Target, a helicase-associated domain-containing protein from Streptomycetaceae: MVYCIEKLGRGSGAFERGVAALAQYKNRASSLTAPRSHVEHLEDRTEVKLGVFLSNTKSRRAKLTEDKLQALADLGLHWP

Starting binder, a nanobody (VHH): DVQLVESGGGLVHPGGSLRLSCAASGRTSSLKYMGWFRQAPGKDREFVAAIRLKYGLMYYADSVQGRFTISRDNDKNSVYLQMNSLKPEDTAVYYCAASTKYGGPGKDFPADYWGRGTQVTVSS

Folding the sequences together gives this model.
Amino acid sequence: MVYCIEKLGRGSGAFERGVAALAQYKNRASSLTAPRSHVEHLEDRTEVKLGVFLSNTKSRRAKLTEDKLQALADLGLHWP
Amino acid sequence: DVQLVESGGGLVHPGGSLRLSCAASGRTSSLKYMGWFRQAPGKDREFVAAIRLKYGLMYYADSVQGRFTISRDNDKNSVYLQMNSLKPEDTAVYYCAASTKYGGPGKDFPADYWGRGTQVTVSS
């Protein structure tokens, strides 16, 4: 399967931008692992600290809504 | 609840293009996925493409990757399938599908709603 990102609409939150950055990174690097310092640049010139996003999301996974967990799982990101 | 109406099917020669449309109406605010399946004569229905509406994530079967593009209208509950470089093996009835449920794309796409289908025929 191939993942692509549509242009995000007005009012996109930090989590939505994080998911977009992860999908873009996965398409380019074929990996869900990035250095903590990694910054991903979206098409609209938004900068996303993807390494921090991945670390924070893992640490806070018990508090994520089912919708957010499923969006990450769609990209293949799972934590037991 | 939700009604799905497909259009854009037809007959085309190999190498040609078609654009399918699916309009969703009714209680569409709860939809999480919209997408396309197809069924050729004598075969099981198979996944073609889907979009996770909130996040804009798009998913394709390997057999159509690079040739088909799913898209949506941001202000309408409509999705489109641009089909390029069509081959005879793409001949099928194409179904729009939508889901209110969480689930992965592909054969695990947990469709709640189905359109009636539109015929696509690719032949010399």

The site combined the target's N-terminal strand and flanking residues (M1 to E6) with a helical surface, where nonpolar F15, V19, A71 and L75 lay among acidic E16, D67 and D74. The binder's CDR2 paired with the strand through its backbone and reached the helices with its side chains, while CDR1, CDR3 and the framework added further contacts. Numbering is sequential along each chain and follows no antibody scheme. All structures and outcomes here are a structural model's predictions, unverified by experiment.

Each mutant was made from the best design so far, called the parent, and mutated positions always belong to the binder.

The mutant with L to R at position 57 and P to S at position 105, set against the parent, was predicted to be a far weaker binder. In the parent, L57 of CDR2 nestled against target I5, V19 and L75, and P105 of CDR3 against target M1. The mutant could not be placed reliably. A charge in that nonpolar patch was a plausible cause, though the mutations were not tested separately.

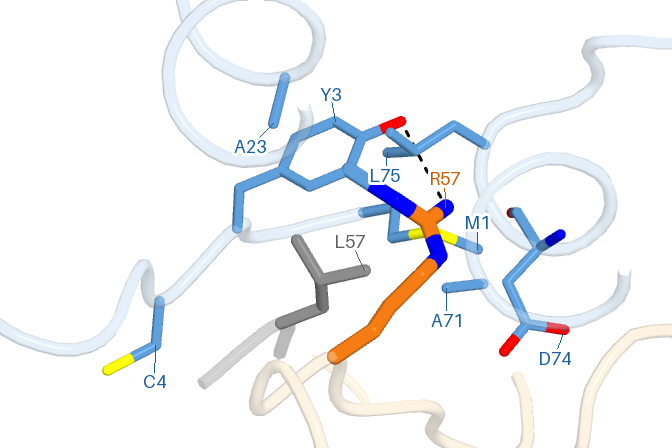
L to R at position 57, with the old side chain gray, the new one orange, and target residues including Y3, A71 and L75 blue. In every panel, a dashed line is a polar contact in that particular model; some don't hold up in repeat predictions, and the text doesn't count them.

The binder bearing Y to N at position 33 and Y to I at position 59 was predicted to perform like the parent, which was kept. Both tyrosines, in CDR1 and CDR2 respectively, had hydrogen-bonded to target D74. N33 made no lasting contact, while I59 lay against target M1 and Y3. Those bonds appeared dispensable, or were offset by new contacts elsewhere.

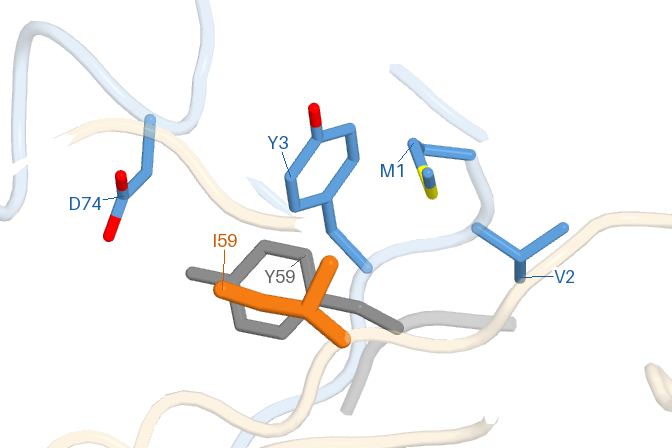
Y to I at position 59, with target M1, V2, Y3 and D74.

The mutant with Y to R at position 102 showed reduced predicted binding. The CDR3 tyrosine had rested on target E66, D67 and Q70. Arginine might seem suited to such acidic neighbours, but no dependable pose emerged, suggesting that the ring's packing mattered more than complementary charge.

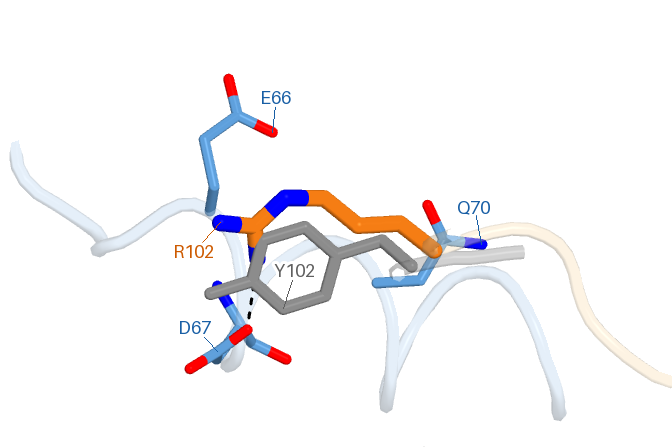
Y to R at position 102, with target E66, D67 and Q70.

With I to P at position 51 and G to T at position 56, the modelled interaction suffered badly. In CDR2, I51 had grazed target E6, and G56 had formed a backbone hydrogen bond with it. The mutant's placement was uncertain. Proline restricts the backbone and threonine disfavors conformations open to glycine, so either could have distorted the loop.

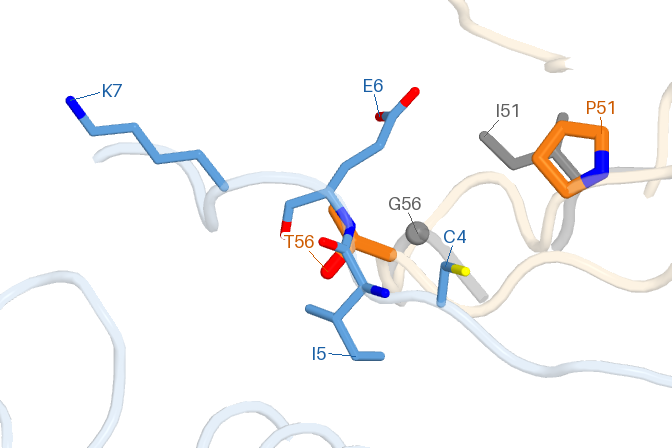
G to T at position 56 and I to P at position 51, laid onto the parent's pose, with target C4, I5, E6 and K7.

Binding-wise, the mutant with Y to F at position 102 and G to P at position 103 was predicted to be impaired. Binder Y102 had covered target E66, D67 and Q70, while G103 only brushed target Q70 and D74. Without a trustworthy pose, the contacts could not distinguish a missing hydroxyl from a stiffened CDR3 as the cause.

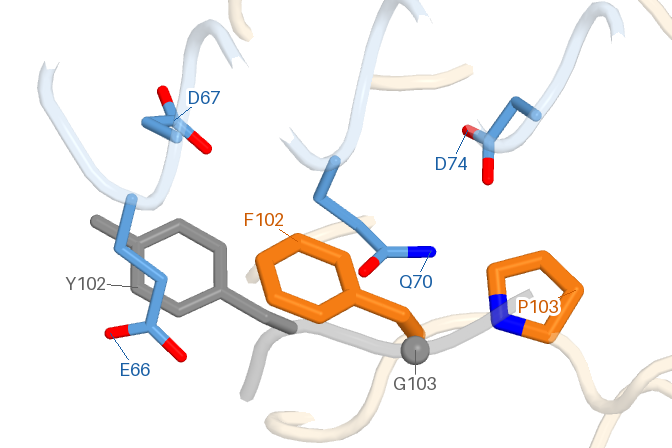
Y to F at position 102 and G to P at position 103, with target E66, D67, Q70 and D74.

A mutation was made in CDR1: Y to D at position 33. The predicted outcome was essentially no change, and the parent stayed. The hydrogen bond to target D74 vanished, and target D67 traded a salt bridge with binder R52 for one with binder K32. The tyrosine again seemed replaceable.

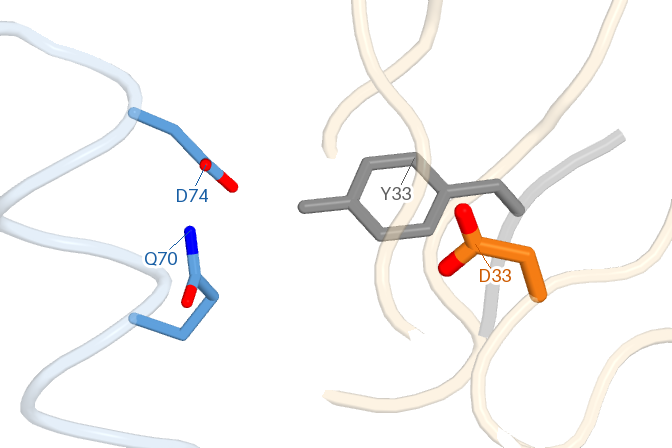
Y to D at position 33, with target Q70 and D74.

The mutant with Y to R at position 59 and G to S at position 103 was a weaker predicted binder than the parent. R59 leaned on target M1 and Y3 without tyrosine's hydrogen bond to target D74, which S103 scarcely reached. Binder Y55 and L57 also lost touch with target V19, so looser CDR2 packing may have contributed.

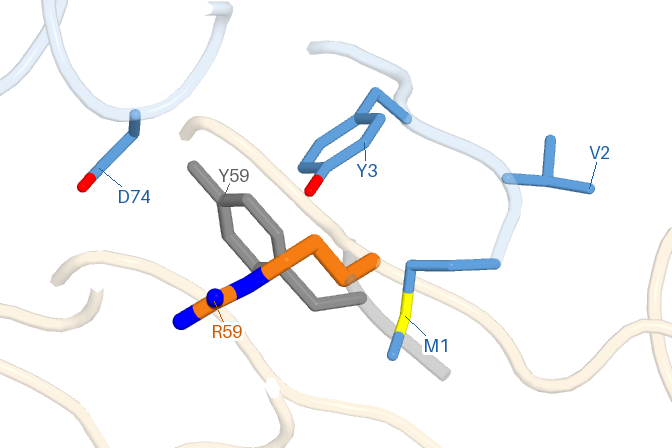
Y to R at position 59, with target M1, V2, Y3 and D74.

The binder bearing G to R at position 103 was computed to perform like the parent and was not carried forward. Glycine had skimmed target Q70 and D74, and arginine merely skimmed Q70. The long side chain apparently found room but no useful partner.

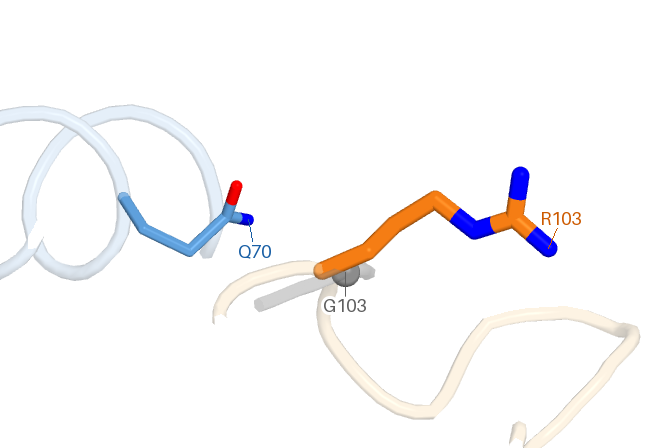
G to R at position 103, with target Q70.

The mutant with R to L at position 52 and Y to R at position 59 showed improved predicted binding and became the parent. Position 52 in CDR2 exchanged a salt bridge with target D67 for packing against target Q70 and A71, while R59 made only glancing contacts. Binder Y33 and the G103 backbone gained hydrogen bonds to target Q70. Leucine plausibly suited the surface around the small A71, but neither mutation was tested alone.

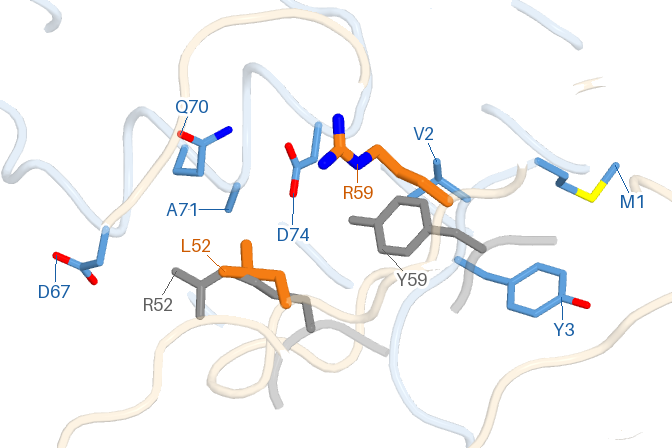
Y to R at position 59 and R to L at position 52, with target M1, D67, Q70, A71 and D74.

With Y to F at position 55, the modelled interaction benefited, and this mutant became the parent. The CDR2 ring stayed against target F15, E16, D67 and A71, gave up its hydrogen bond to D67, and added contact with target K68. Since only a hydroxyl was removed, this pocket seemed to prefer a plain aromatic ring. A buried hydroxyl can cost more in lost hydration than its hydrogen bond repays.

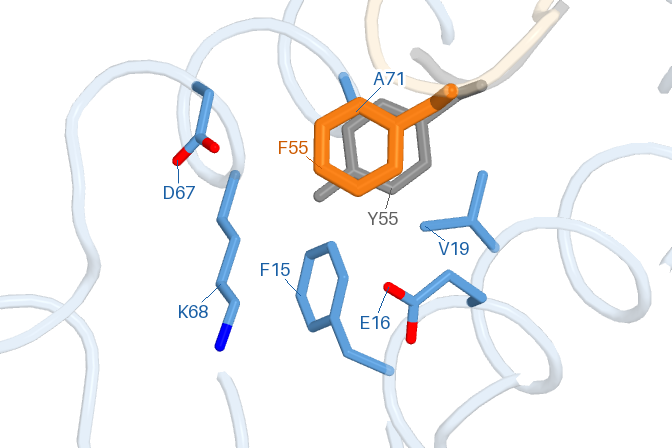
Y to F at position 55, with target F15, E16, D67, K68 and A71.

Binding-wise, the mutant with M to I at position 58 and K to P at position 107 was predicted to be severely impaired. I58 in CDR2 kept the backbone bond to target C4 but lost contact with target I5. P107 met target M1, whereas lysine had lacked a steady partner. The backbones of binder G103 and G104 lost their hydrogen bonds to target Q70, perhaps because proline reshaped CDR3.

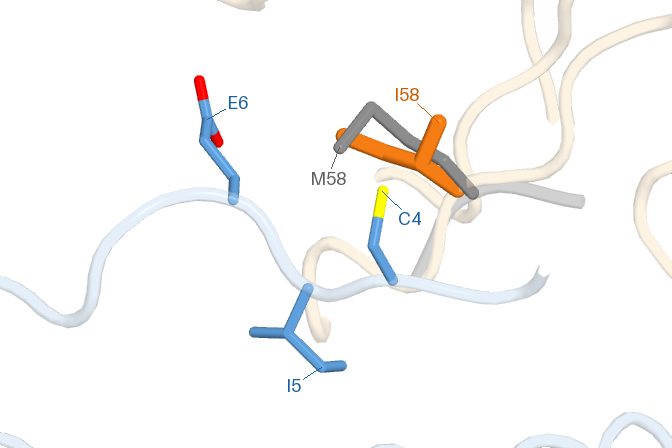
M to I at position 58, with target C4, I5 and E6.

Two mutations were made: M to T at position 58 and G to V at position 104. The predicted outcome was a steep decline. T58 hydrogen-bonded to the backbone of target C4 but lacked methionine's packing along target C4, I5 and E6. V104 lost glycine's backbone bond to target Q70. Either loss could have been responsible.

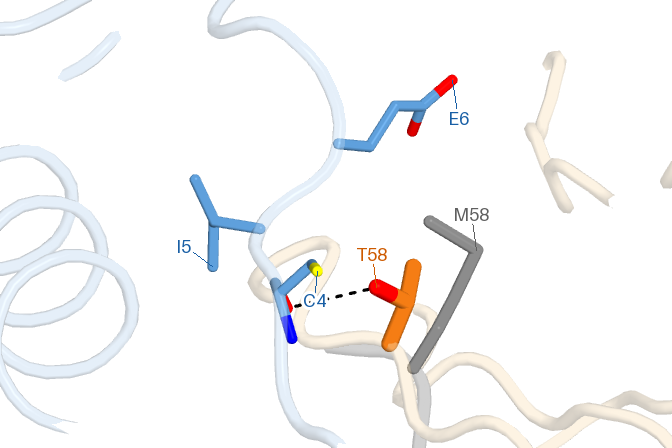
M to T at position 58, with target C4, I5 and E6.

The mutant with Y to H at position 33 and M to I at position 58, set against the parent, was a stronger predicted binder and replaced it. H33 still lay against target Q70 and D74, hydrogen-bonding only to D74. I58 preserved the strand pairing and touched target C4 and E6. Target Q70 now bonded to the backbone of binder K107 in place of G104. The contacts did not single out either mutation, but isoleucine's acceptability here cast suspicion on the earlier proline at position 107.

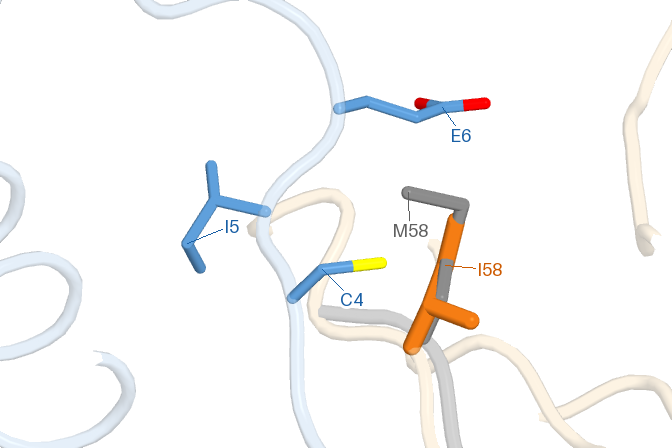
M to I at position 58, with target C4, I5 and E6.

The binder bearing I to L at position 58 and R to Y at position 59 was predicted to underperform the parent by a wide margin. L58 kept isoleucine's contacts, and Y59 gained a hydrogen bond to target D74 while leaving target M1. Elsewhere, binder H33 lost packing with target D74, L57 with target A71, and K107 its bond to target Q70. These scattered losses may have outweighed the new bond.

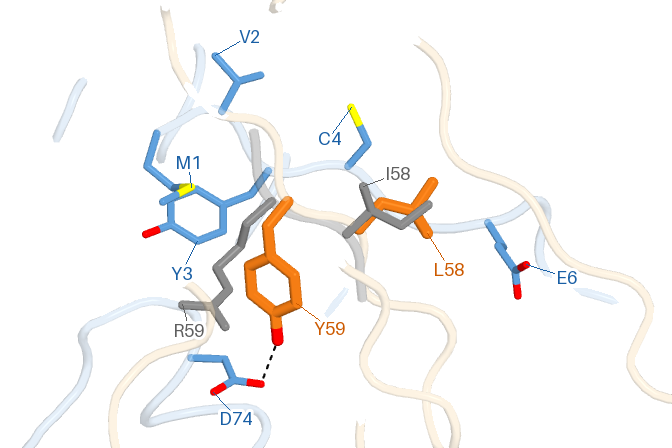
R to Y at position 59 and I to L at position 58, with target M1, Y3, C4, E6 and D74.

The mutant with F to V at position 55 and D to W at position 108 showed greatly reduced predicted binding. V55 left most of the ring's partners and sat against target E16, V19 and A20. W108 in CDR3 pressed on target Q70, which aspartate had hardly reached. The pose shifted, and binder H33 lost its hold on target Q70 and D74. An underfilled pocket or tryptophan's bulk could have driven the move.

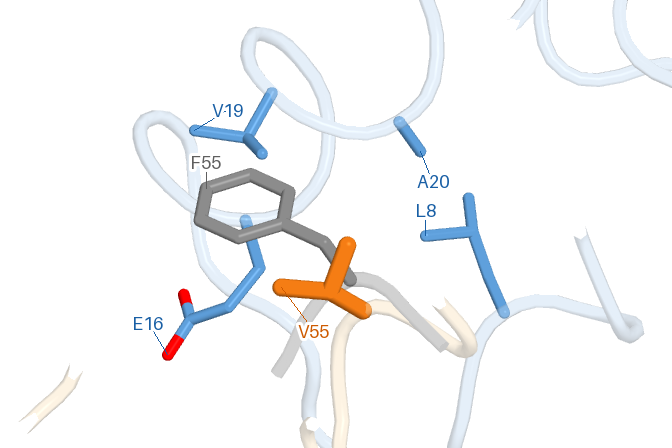
F to V at position 55, with the parent laid onto the new pose, and target L8, E16, V19 and A20.

With I to F at position 51 and L to F at position 57, the modelled interaction suffered heavily. F51 still touched target E6. F57 kept leucine's target partners, I5, A71 and L75, and added Y3, V19 and D74, while binder H33 lost packing with D74. The broader contact did not explain the decline, though the larger rings may have crowded CDR2.

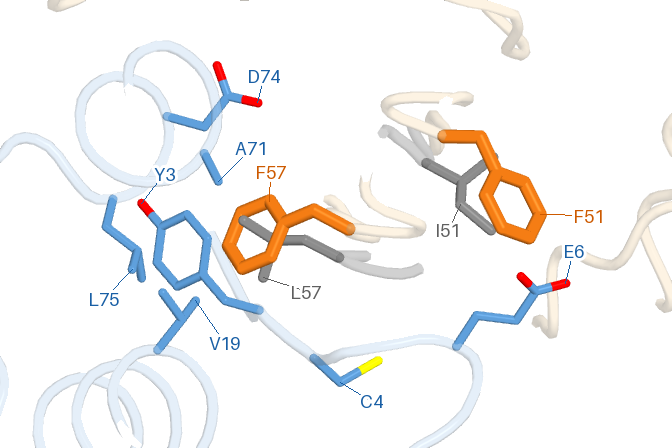
L to F at position 57 and I to F at position 51, with target Y3, E6, V19, A71, D74 and L75.

Binding-wise, the mutant with F to M at position 55 and K to Y at position 107 was predicted to be strongly impaired. M55 reached all the ring's partners plus target V19, but a flexible chain may have filled the pocket less well. Y107 touched target M1 and lost the backbone bond to target Q70, another possible cause.

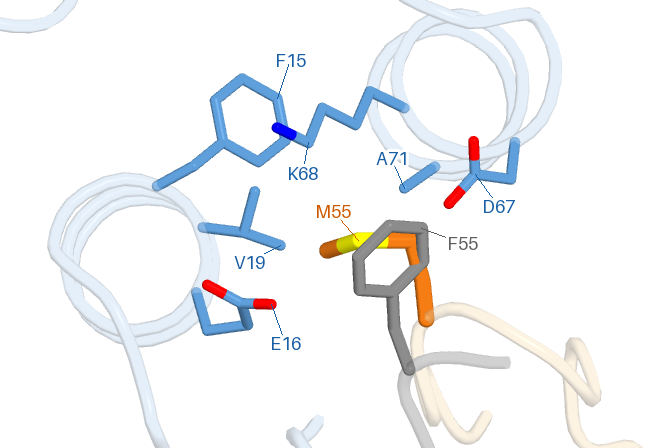
F to M at position 55, with target F15, E16, V19, D67, K68 and A71.

The best design overall carried Y to H at position 33, R to L at position 52, Y to F at position 55, M to I at position 58 and Y to R at position 59. It was predicted to bind far better than the start, with a confidently modelled interface.

Final binder: DVQLVESGGGLVHPGGSLRLSCAASGRTSSLKHMGWFRQAPGKDREFVAAILLKFGLIRYADSVQGRFTISRDNDKNSVYLQMNSLKPEDTAVYYCAASTKYGGPGKDFPADYWGRGTQVTVSS

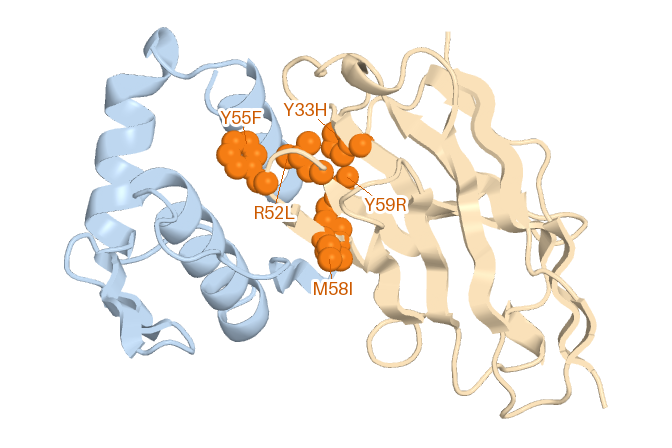
The whole final complex, with the target pale blue, the binder pale orange, and side chains that differ from the start as orange spheres.

For this target, the predictions favored an interface carried by CDR2. The backbones of binder G56, I58 and framework Y60 paired with target E6, C4 and V2, respectively. Against the helices, the preferred side chains were nonpolar and closely sized: a plain aromatic ring at 55 and leucines at 52 and 57. Binder K54 and R72 supplied positive charges for target D67 and E6, while H33 and R59 met target D74. CDR3 fared best with tyrosine at 102 and a backbone able to hydrogen-bond to target Q70.

The predictions disfavored arginine at 102. On the less certain evidence of paired mutations, they also argued against charge or extra bulk at 57, nonaromatic residues at 55, threonine or leucine at 58, replacing the glycines at 56 and 104, and new prolines in CDR2 or CDR3.